Q: How does a nanobody grip a helical face where small, partly greasy side chains lie among charged ones, with a loop alongside? That is the problem posed by this site on bacterial rubrerythrin.

Target: MSKLGGSKTEGNLKAAFAGESQANRRYLYFAQKADVEGYNDVATVFRSTAEGETGHAHGHLEFLEAVGDPATGLKIGGTSDNLKAAIAGETHEYTDMYPGMARTAREEGFDEIAEWFETLAKAEKSHAGRFQKALDTL

Starting nanobody: QVQLVETGGGLVQPGGSLKLSCAASGSTSSINAMGWYRQAPGKQRELVATMNKYGDIISEDSVKGRFTISRDNAKNTVYLQMNSLKPEDTAVYYCNALSKGKGIKFYWGQGTQVTVSS

This is the structural model for those sequences.
């Protein structure tokens, strides 16, 4: 019996999930712009295409439950495990990732973007707290 | 694997100071952030202060201006200087290290008790 963990297929599932998730958010963003510009039929195409991929993205994630959360490497599937994975991801984002990105942006002279990253770090800390409260009340 | 050893806890009067120390050993090059959490009786563990490998600091609002996190990279040691201590600072203080490789791992020290009491 083949082991998914450590396989090239595991890597491909992660890449496909990430790519489809990114495309979904891009298409929803484009749909908003199309509506603002009065291209409502085009906005419908963007939204329909984005929603059509949701089942496939979740299908990739269902396979990945056997090896762990593609974002954190932690166990997922049940609500308790999903909350722990979410907390871990948010904690990394607010303690390490966004503060580091903000520092780099300031060093390069992108102060507005640095402030955006700093704001997001605060938001991710709030998310971690809300997920922790949800976990505590299961 | 990473091991964390905390020192510096104790009993102090309100307004006093303590300095906590946490030495990391083992696979320390994999550490992305180190810091301090605390847990008071009957409460959830909460962040006090953390510093990533680039020196960026996140602190709780309730300790800003009173607590200062610092580190000595040569010793793989992080410090928490706690000034103007209040009874509500009473808690077990845990050192934490976050490592991100293939996945996220957290490492915890054994905890050190800080008691602020008249």
């Amino acid at each position: 019996m083949s082991k998914l963990g450590g396989s090239k297929t595991e890597g491909n599932l992660k890449a496909a999930f990430a790519g489809e998730s990114q495309a979904n958010r891009r298409y929803l963003y484009f749909a908003q712009k199309a509506d603002v510009e009065g291209y409502n039929d085009v906005a419908t195409v963007f939204r329909s295409t984005a929603e059509g991929e949701t089942g496939h993205a979740h299908g990739h994630l269902e396979f990945l439950e056997a090896v762990g959360d593609p974002a954190t490497g932690l166990k997922i599937g049940g609500t308790s495990d999903n909350l722990k994975a979410a907390i871990a991801g948010e904690t990394h984002e607010y303690t390490d990732m966004y503060p580091g990105m903000a520092r780099t942006a300031r060093e390069e002279g992108f102060d507005e973007i640095a402030e955006w990253f700093e704001t997001l770090a605060k938001a991710e800390k709030s998310h971690a707290g809300r997920f922790q409260k949800a976990l505590d009340t299961l | 694997q990473v091991q964390l050893v905390e020192t510096g806890g104790g009993l102090v009067q309100p307004g006093g100071s303590l300095k906590l120390s946490c030495a990391a050993s083992g696979s320390t090059s994999s550490i992305n952030a180190m810091g301090w959490y605390r847990q008071a009786p009957g409460k959830q563990r909460e962040l006090v202060a953390t510093m990533n490998k680039y020196g960026d600091i996140i602190s709780e609002d309730s300790v800003k201006g009173r607590f200062t996190i610092s580190r000595d990279n040569a010793k793989n040691t992080v410090y928490l200087q706690m000034n103007s201590l209040k009874p509500e600072d009473t808690a077990v203080y845990y050192c934490n290290a976050l490592s991100k490789g293939k996945g996220i791992k957290f490492y915890w020290g054994q905890g050190t008790q800080v008691t602020v009491s008249s």

A: It has to bury the nonpolar patches while giving polar groups partners. Every structure and binding effect here is a prediction and may be mistaken. Numbering runs sequentially along each chain, with no antibody scheme, and all substitutions are in the binder.

Q: D56 in CDR2 rests against target P99 and R103, forming a salt bridge with the arginine. Would I regret ordering D56→E?

A: Probably; predicted binding gets worse. The mutant has no reliable pose. The charge is preserved, so the extra length may be the trouble.

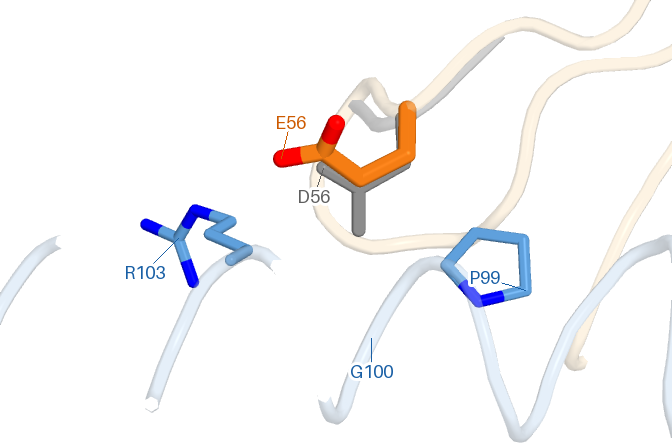
D56→E near target P99, G100 and R103, with the old side chain gray, the new one orange and target residues blue. Each close-up shows one of several predicted models, with close polar atoms joined by dashes; a bond that most other predictions lack is treated as absent in the text.

Q: F106 in CDR3 lies against target A88 and T91. What is your verdict on F106→L?

A: A predicted help, so it enters the working design. Leucine keeps both contacts, while binder Y37 and K100 gain hydrogen bonds to target Y94 and H92. Shedding the ring may let the surfaces settle together.

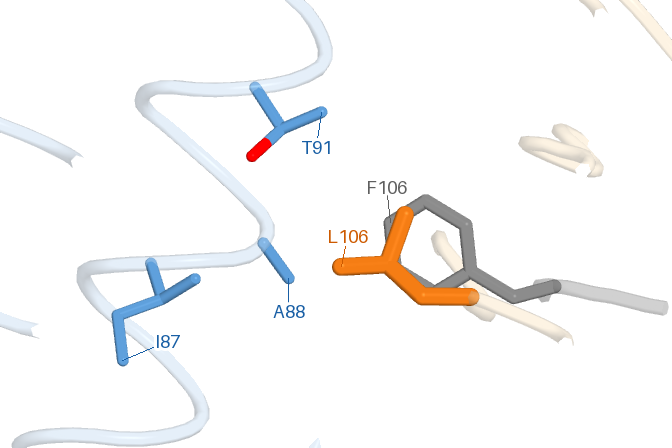
F106→L beside target I87, A88 and T91.

Q: Also in CDR3, K100 hydrogen-bonds to target H92, while I104 touches target T72, A88 and H92 and bonds backbone to backbone with T72. Does K100→R with I104→F make a stronger binder?

A: No, it is predicted to be far weaker, with no dependable pose. Both side chains grow and may crowd H92, but neither can be blamed individually.

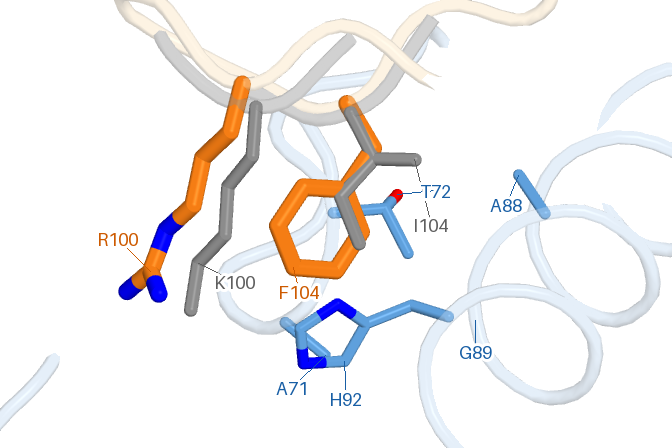
K100→R and I104→F around target T72, A88 and H92.

Q: A33 in CDR1 only grazes target T95. Does A33→V improve the binder?

A: It appears so in the prediction, and valine stays. It presses against target T95 and D96, probably filling a small gap. Binder N52 also shifts its hydrogen bond from the backbone of D96 to the side chain.

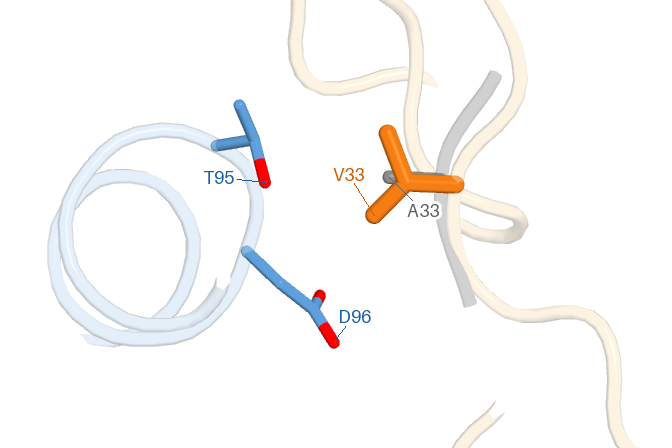
A33→V beside target T95 and D96.

Q: L98 in CDR3 sits against target T91 and H92. With L98→H, would the binder hold on more firmly?

A: No, far less firmly, by prediction. Histidine touches T91 and target T95 but loses H92. A flat, polar ring seems a poor replacement for leucine's greasy branches.

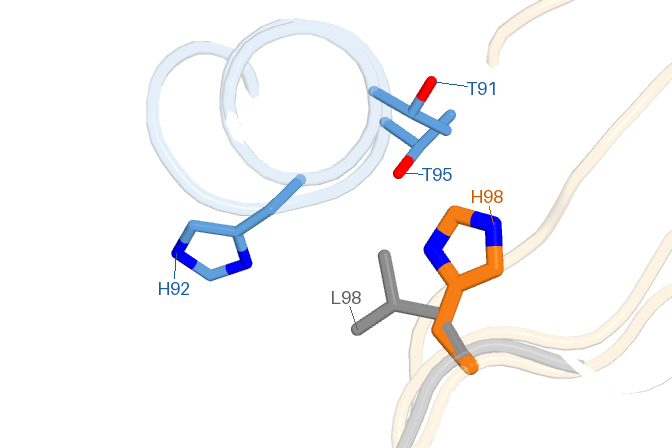
L98→H among target T91, H92 and T95.

Q: In CDR3, G103 brushes target T72 and G73, and K105 has no lasting contact. Would I regret G103→V with K105→E?

A: No, predicted binding improves, and both carry forward. Valine lies against target G73 and L74, while glutamate just skims L74. Added contact with this loop is a plausible reason, though the two effects are not separated.

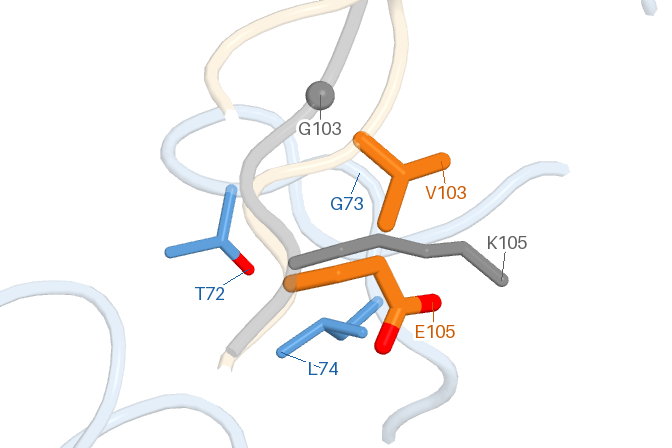
G103→V and K105→E by target T72, G73 and L74.

Q: Back to L98, against target T91 and H92. Is L98→A a help, a hindrance or neither?

A: A predicted hindrance. Alanine makes no stable contact, and binder Y54 and I104 lose touch with target R103 and A88. The shorter side chain probably leaves a hollow.

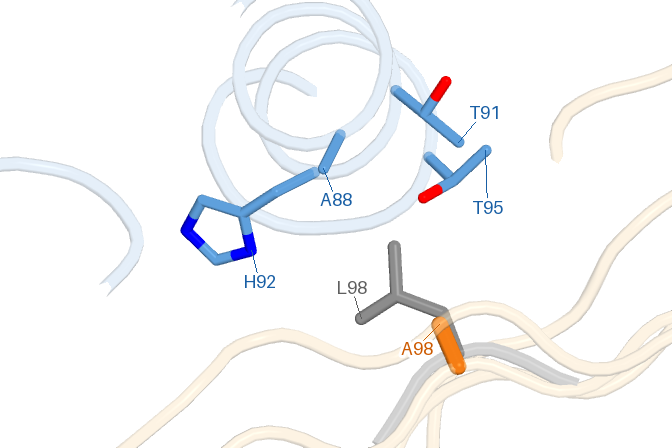
L98→A near target A88, T91, H92 and T95.

Q: V33 meets target T95 and D96, and V103 meets target G73 and L74. Is the mutant with V33→Y and V103→N stronger than the working design?

A: No, far weaker in the prediction, and its placement is uncertain. Tyrosine may be too bulky, or asparagine may suit the loop poorly; the pair cannot tell us which.

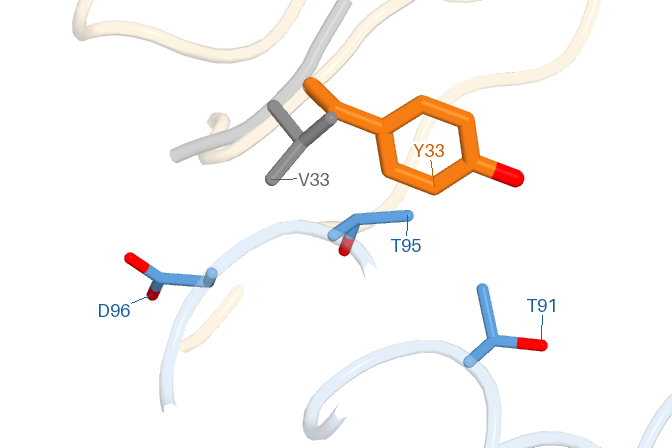
V33→Y near target T91, T95 and D96.

Q: I104 has its backbone bond to target T72 and also touches target A88 and H92. Is the binder improved by I104→P?

A: It appears not; predicted binding worsens sharply, and no convincing pose emerges. Proline lacks a backbone NH and restricts the chain's shape, either of which could disrupt the pairing with T72.

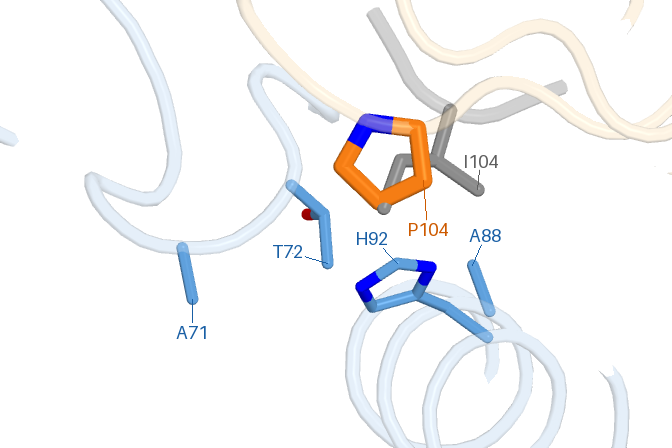
I104→P near target A71, T72, A88 and H92.

Q: Would I104→V, at that same spot against target T72, A88 and H92, give a firmer hold?

A: No, the modelled hold is about as firm as before, so isoleucine stays. Valine keeps the backbone bond and the contacts with T72 and A88, losing only H92. That last contact seems dispensable.

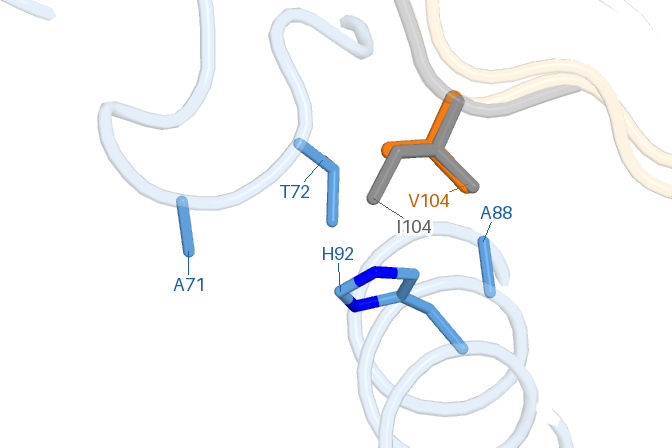
I104→V near target A71, T72, A88 and H92.

Q: V33 still rests on target T95 and D96. Is V33→W an order I would regret?

A: Probably; predicted binding gets much worse, with no trustworthy pose. Tryptophan likely overfills a space that accommodates valine.

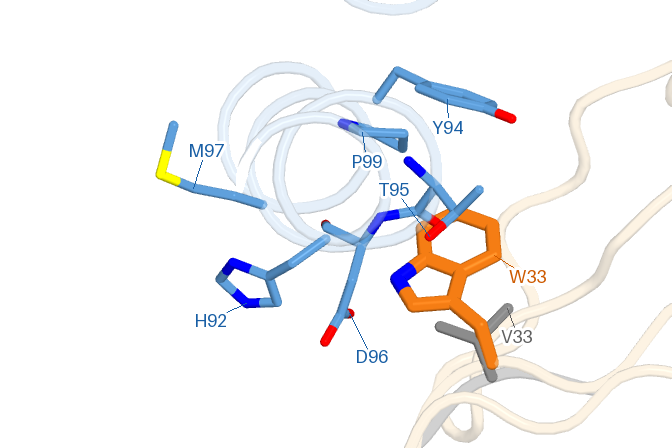
V33→W, laid onto the earlier design's pose, near target H92, T95 and D96.

Q: E105 only skims target L74. Does E105→G help or hinder?

A: Neither, really, in the prediction, and glutamate remains. Glycine has no persistent contact, and binder K100 loses its hydrogen bond to target H92. Neither that bond nor the glutamate side chain seems to contribute much.

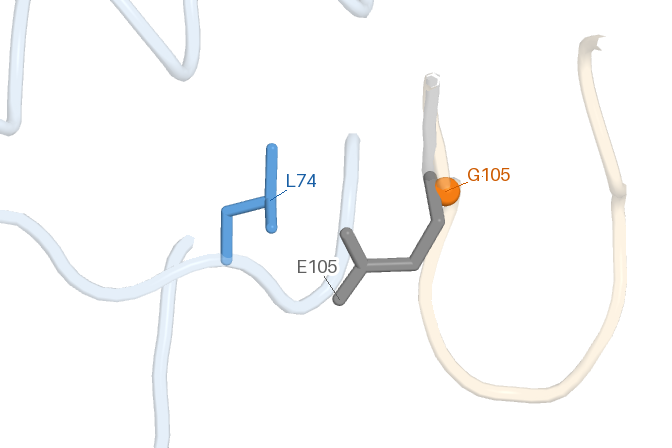
E105→G beside target L74.

Q: D56 pairs with target R103 beside P99, and I104 lies against target T72, A88 and H92. Is D56→F with I104→R a stronger binder?

A: No, it is computed to be far weaker and has no settled pose. One substitution removes a salt bridge's acid, and the other puts a long, charged side chain in a nonpolar one's place. Either could be responsible.

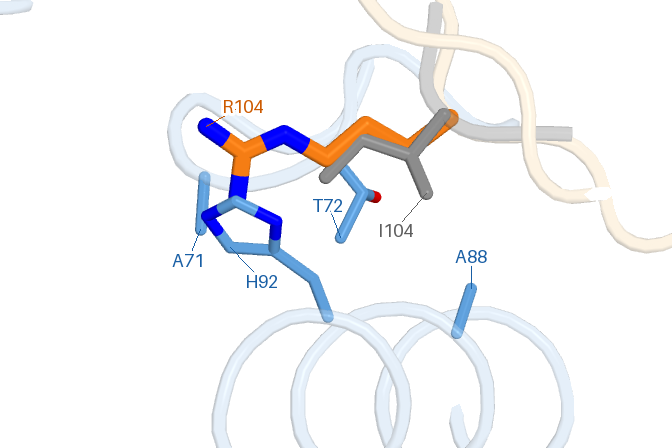
I104→R near target A71, T72, A88 and H92.

Q: N52 in CDR2 hydrogen-bonds to target D96, and L106 touches target A88 and T91. Do N52→R and L106→V together improve things?

A: Apparently not; predicted binding falls steeply. Arginine gains a salt bridge to D96 and a bond to its backbone, but valine loses T91. Binder L47 and Y54 also part from target K125 and R103. The new charge pair seemingly cannot offset the lost packing, though the blame cannot be divided.

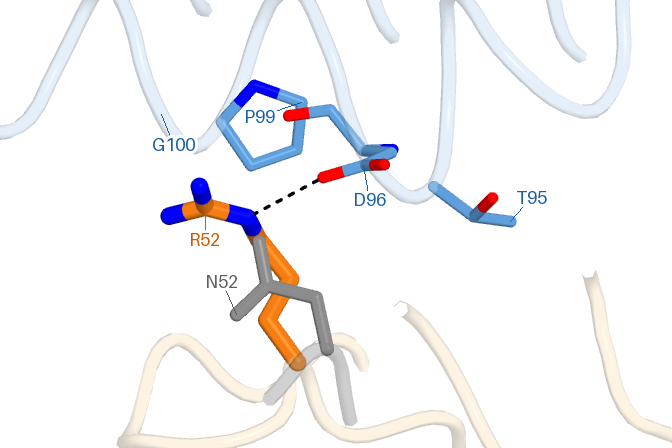
N52→R near target T95, D96, P99 and G100.

Q: With V33 on target T95 and D96, and L98 on target T91 and H92, would V33→T plus L98→F tighten the grip?

A: No, the predicted grip is much looser. Threonine only brushes T95 and D96, while phenylalanine keeps leucine's partners. Trading a methyl for a hydroxyl could cost packing, or the ring could fit badly.

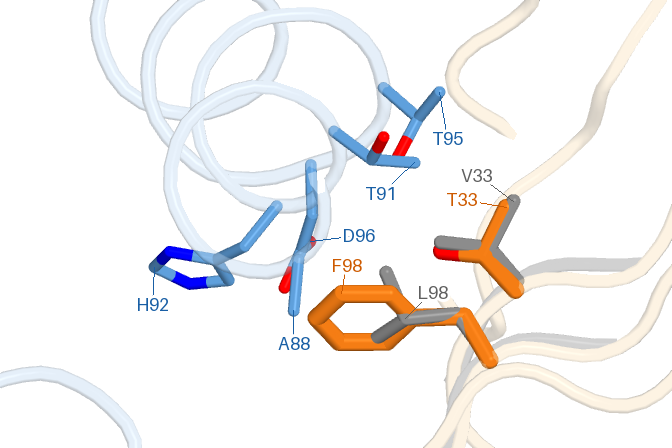
V33→T and L98→F near target T91, H92, T95 and D96.

Q: Would I regret V33→I alone, against the same target T95 and D96?

A: Probably; predicted binding is much worse. Isoleucine retains both contacts, although binder N52 no longer nestles against D96. The contacts hardly explain so large a drop; perhaps even one more carbon is too much.

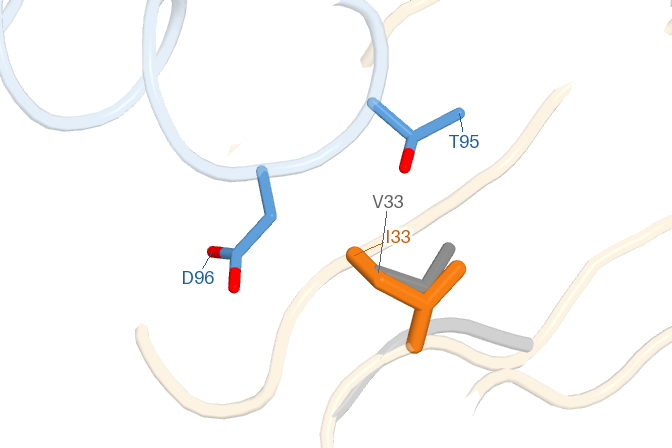
V33→I beside target T95 and D96.

Q: I58 in CDR2 leans on target P99, and V103 on target G73 and L74. What is your verdict on I58→V with V103→T?

A: A predicted help, and both join the working design. V58 lightly touches target Y94, T95 and P99, and T103 keeps only G73. Binder N52 and Y54 lose packing against target D96 and R103. These contacts do not explain the gain, and neither substitution can take sole credit.

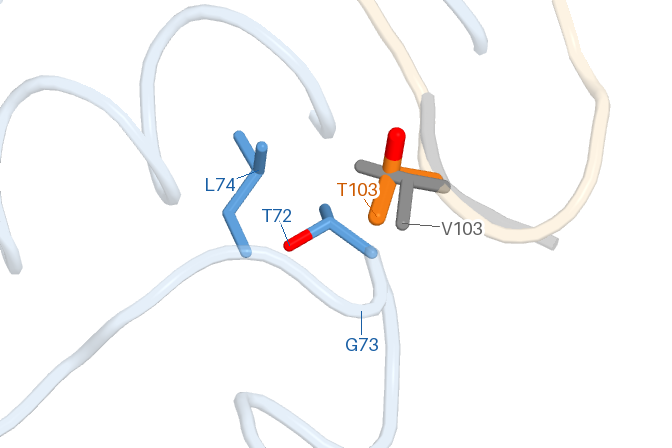
V103→T by target T72, G73 and L74.

Q: D56 still touches target P99 and forms its salt bridge with target R103. In this background, does D56→E bind more strongly?

A: No, it is again predicted to be weaker. This time glutamate keeps both the contacts and the salt bridge, so lost partners are not the explanation. Its longer, more flexible side chain may be costlier to hold in place.

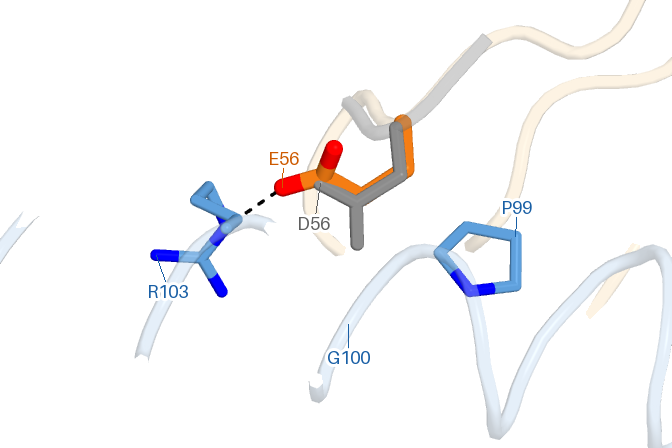
D56→E in the updated design, near target P99, G100 and R103.

Q: Which design comes out best overall?

A: The one carrying A33→V, I58→V, G103→T, K105→E and F106→L. Its predicted binding is far better than the starting nanobody's, and its interface is modelled with confidence.

Its sequence: QVQLVETGGGLVQPGGSLKLSCAASGSTSSINVMGWYRQAPGKQRELVATMNKYGDIVSEDSVKGRFTISRDNAKNTVYLQMNSLKPEDTAVYYCNALSKGKTIELYWGQGTQVTVSS

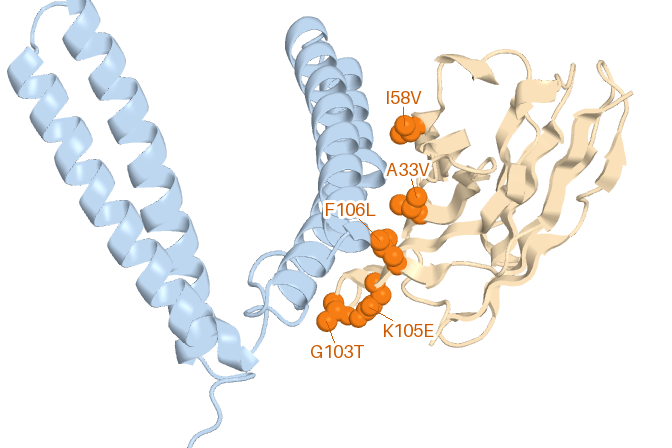
The whole final complex, with the target pale blue, the binder pale orange and side chains that differ from the start as orange spheres.

Q: What does this target want from a binder?

A: The predictions favor modest, closely fitting nonpolar side chains along the helical face. That means valine at binder position 33 against target T95 and D96, leucine at 98 against target T91 and H92, and leucine at 106 against T91. At binder position 104 they favor isoleucine or valine, with the backbone free to bond to target T72. Threonine at 103 and valine at 58 are supported only as a pair, while 105 tolerates glycine.

Among polar contacts, they favor the short binder D56 opposite target R103. The best model also keeps hydrogen bonds from binder N32 and N52 to target D96, and from binder Y37 to target Y94.

They argue against anything larger than valine at binder position 33, histidine or alanine at 98, proline at 104 and glutamate at 56. Every mutant that introduces an aromatic ring or an arginine is predicted to bind less well, though most of those carry a second substitution too.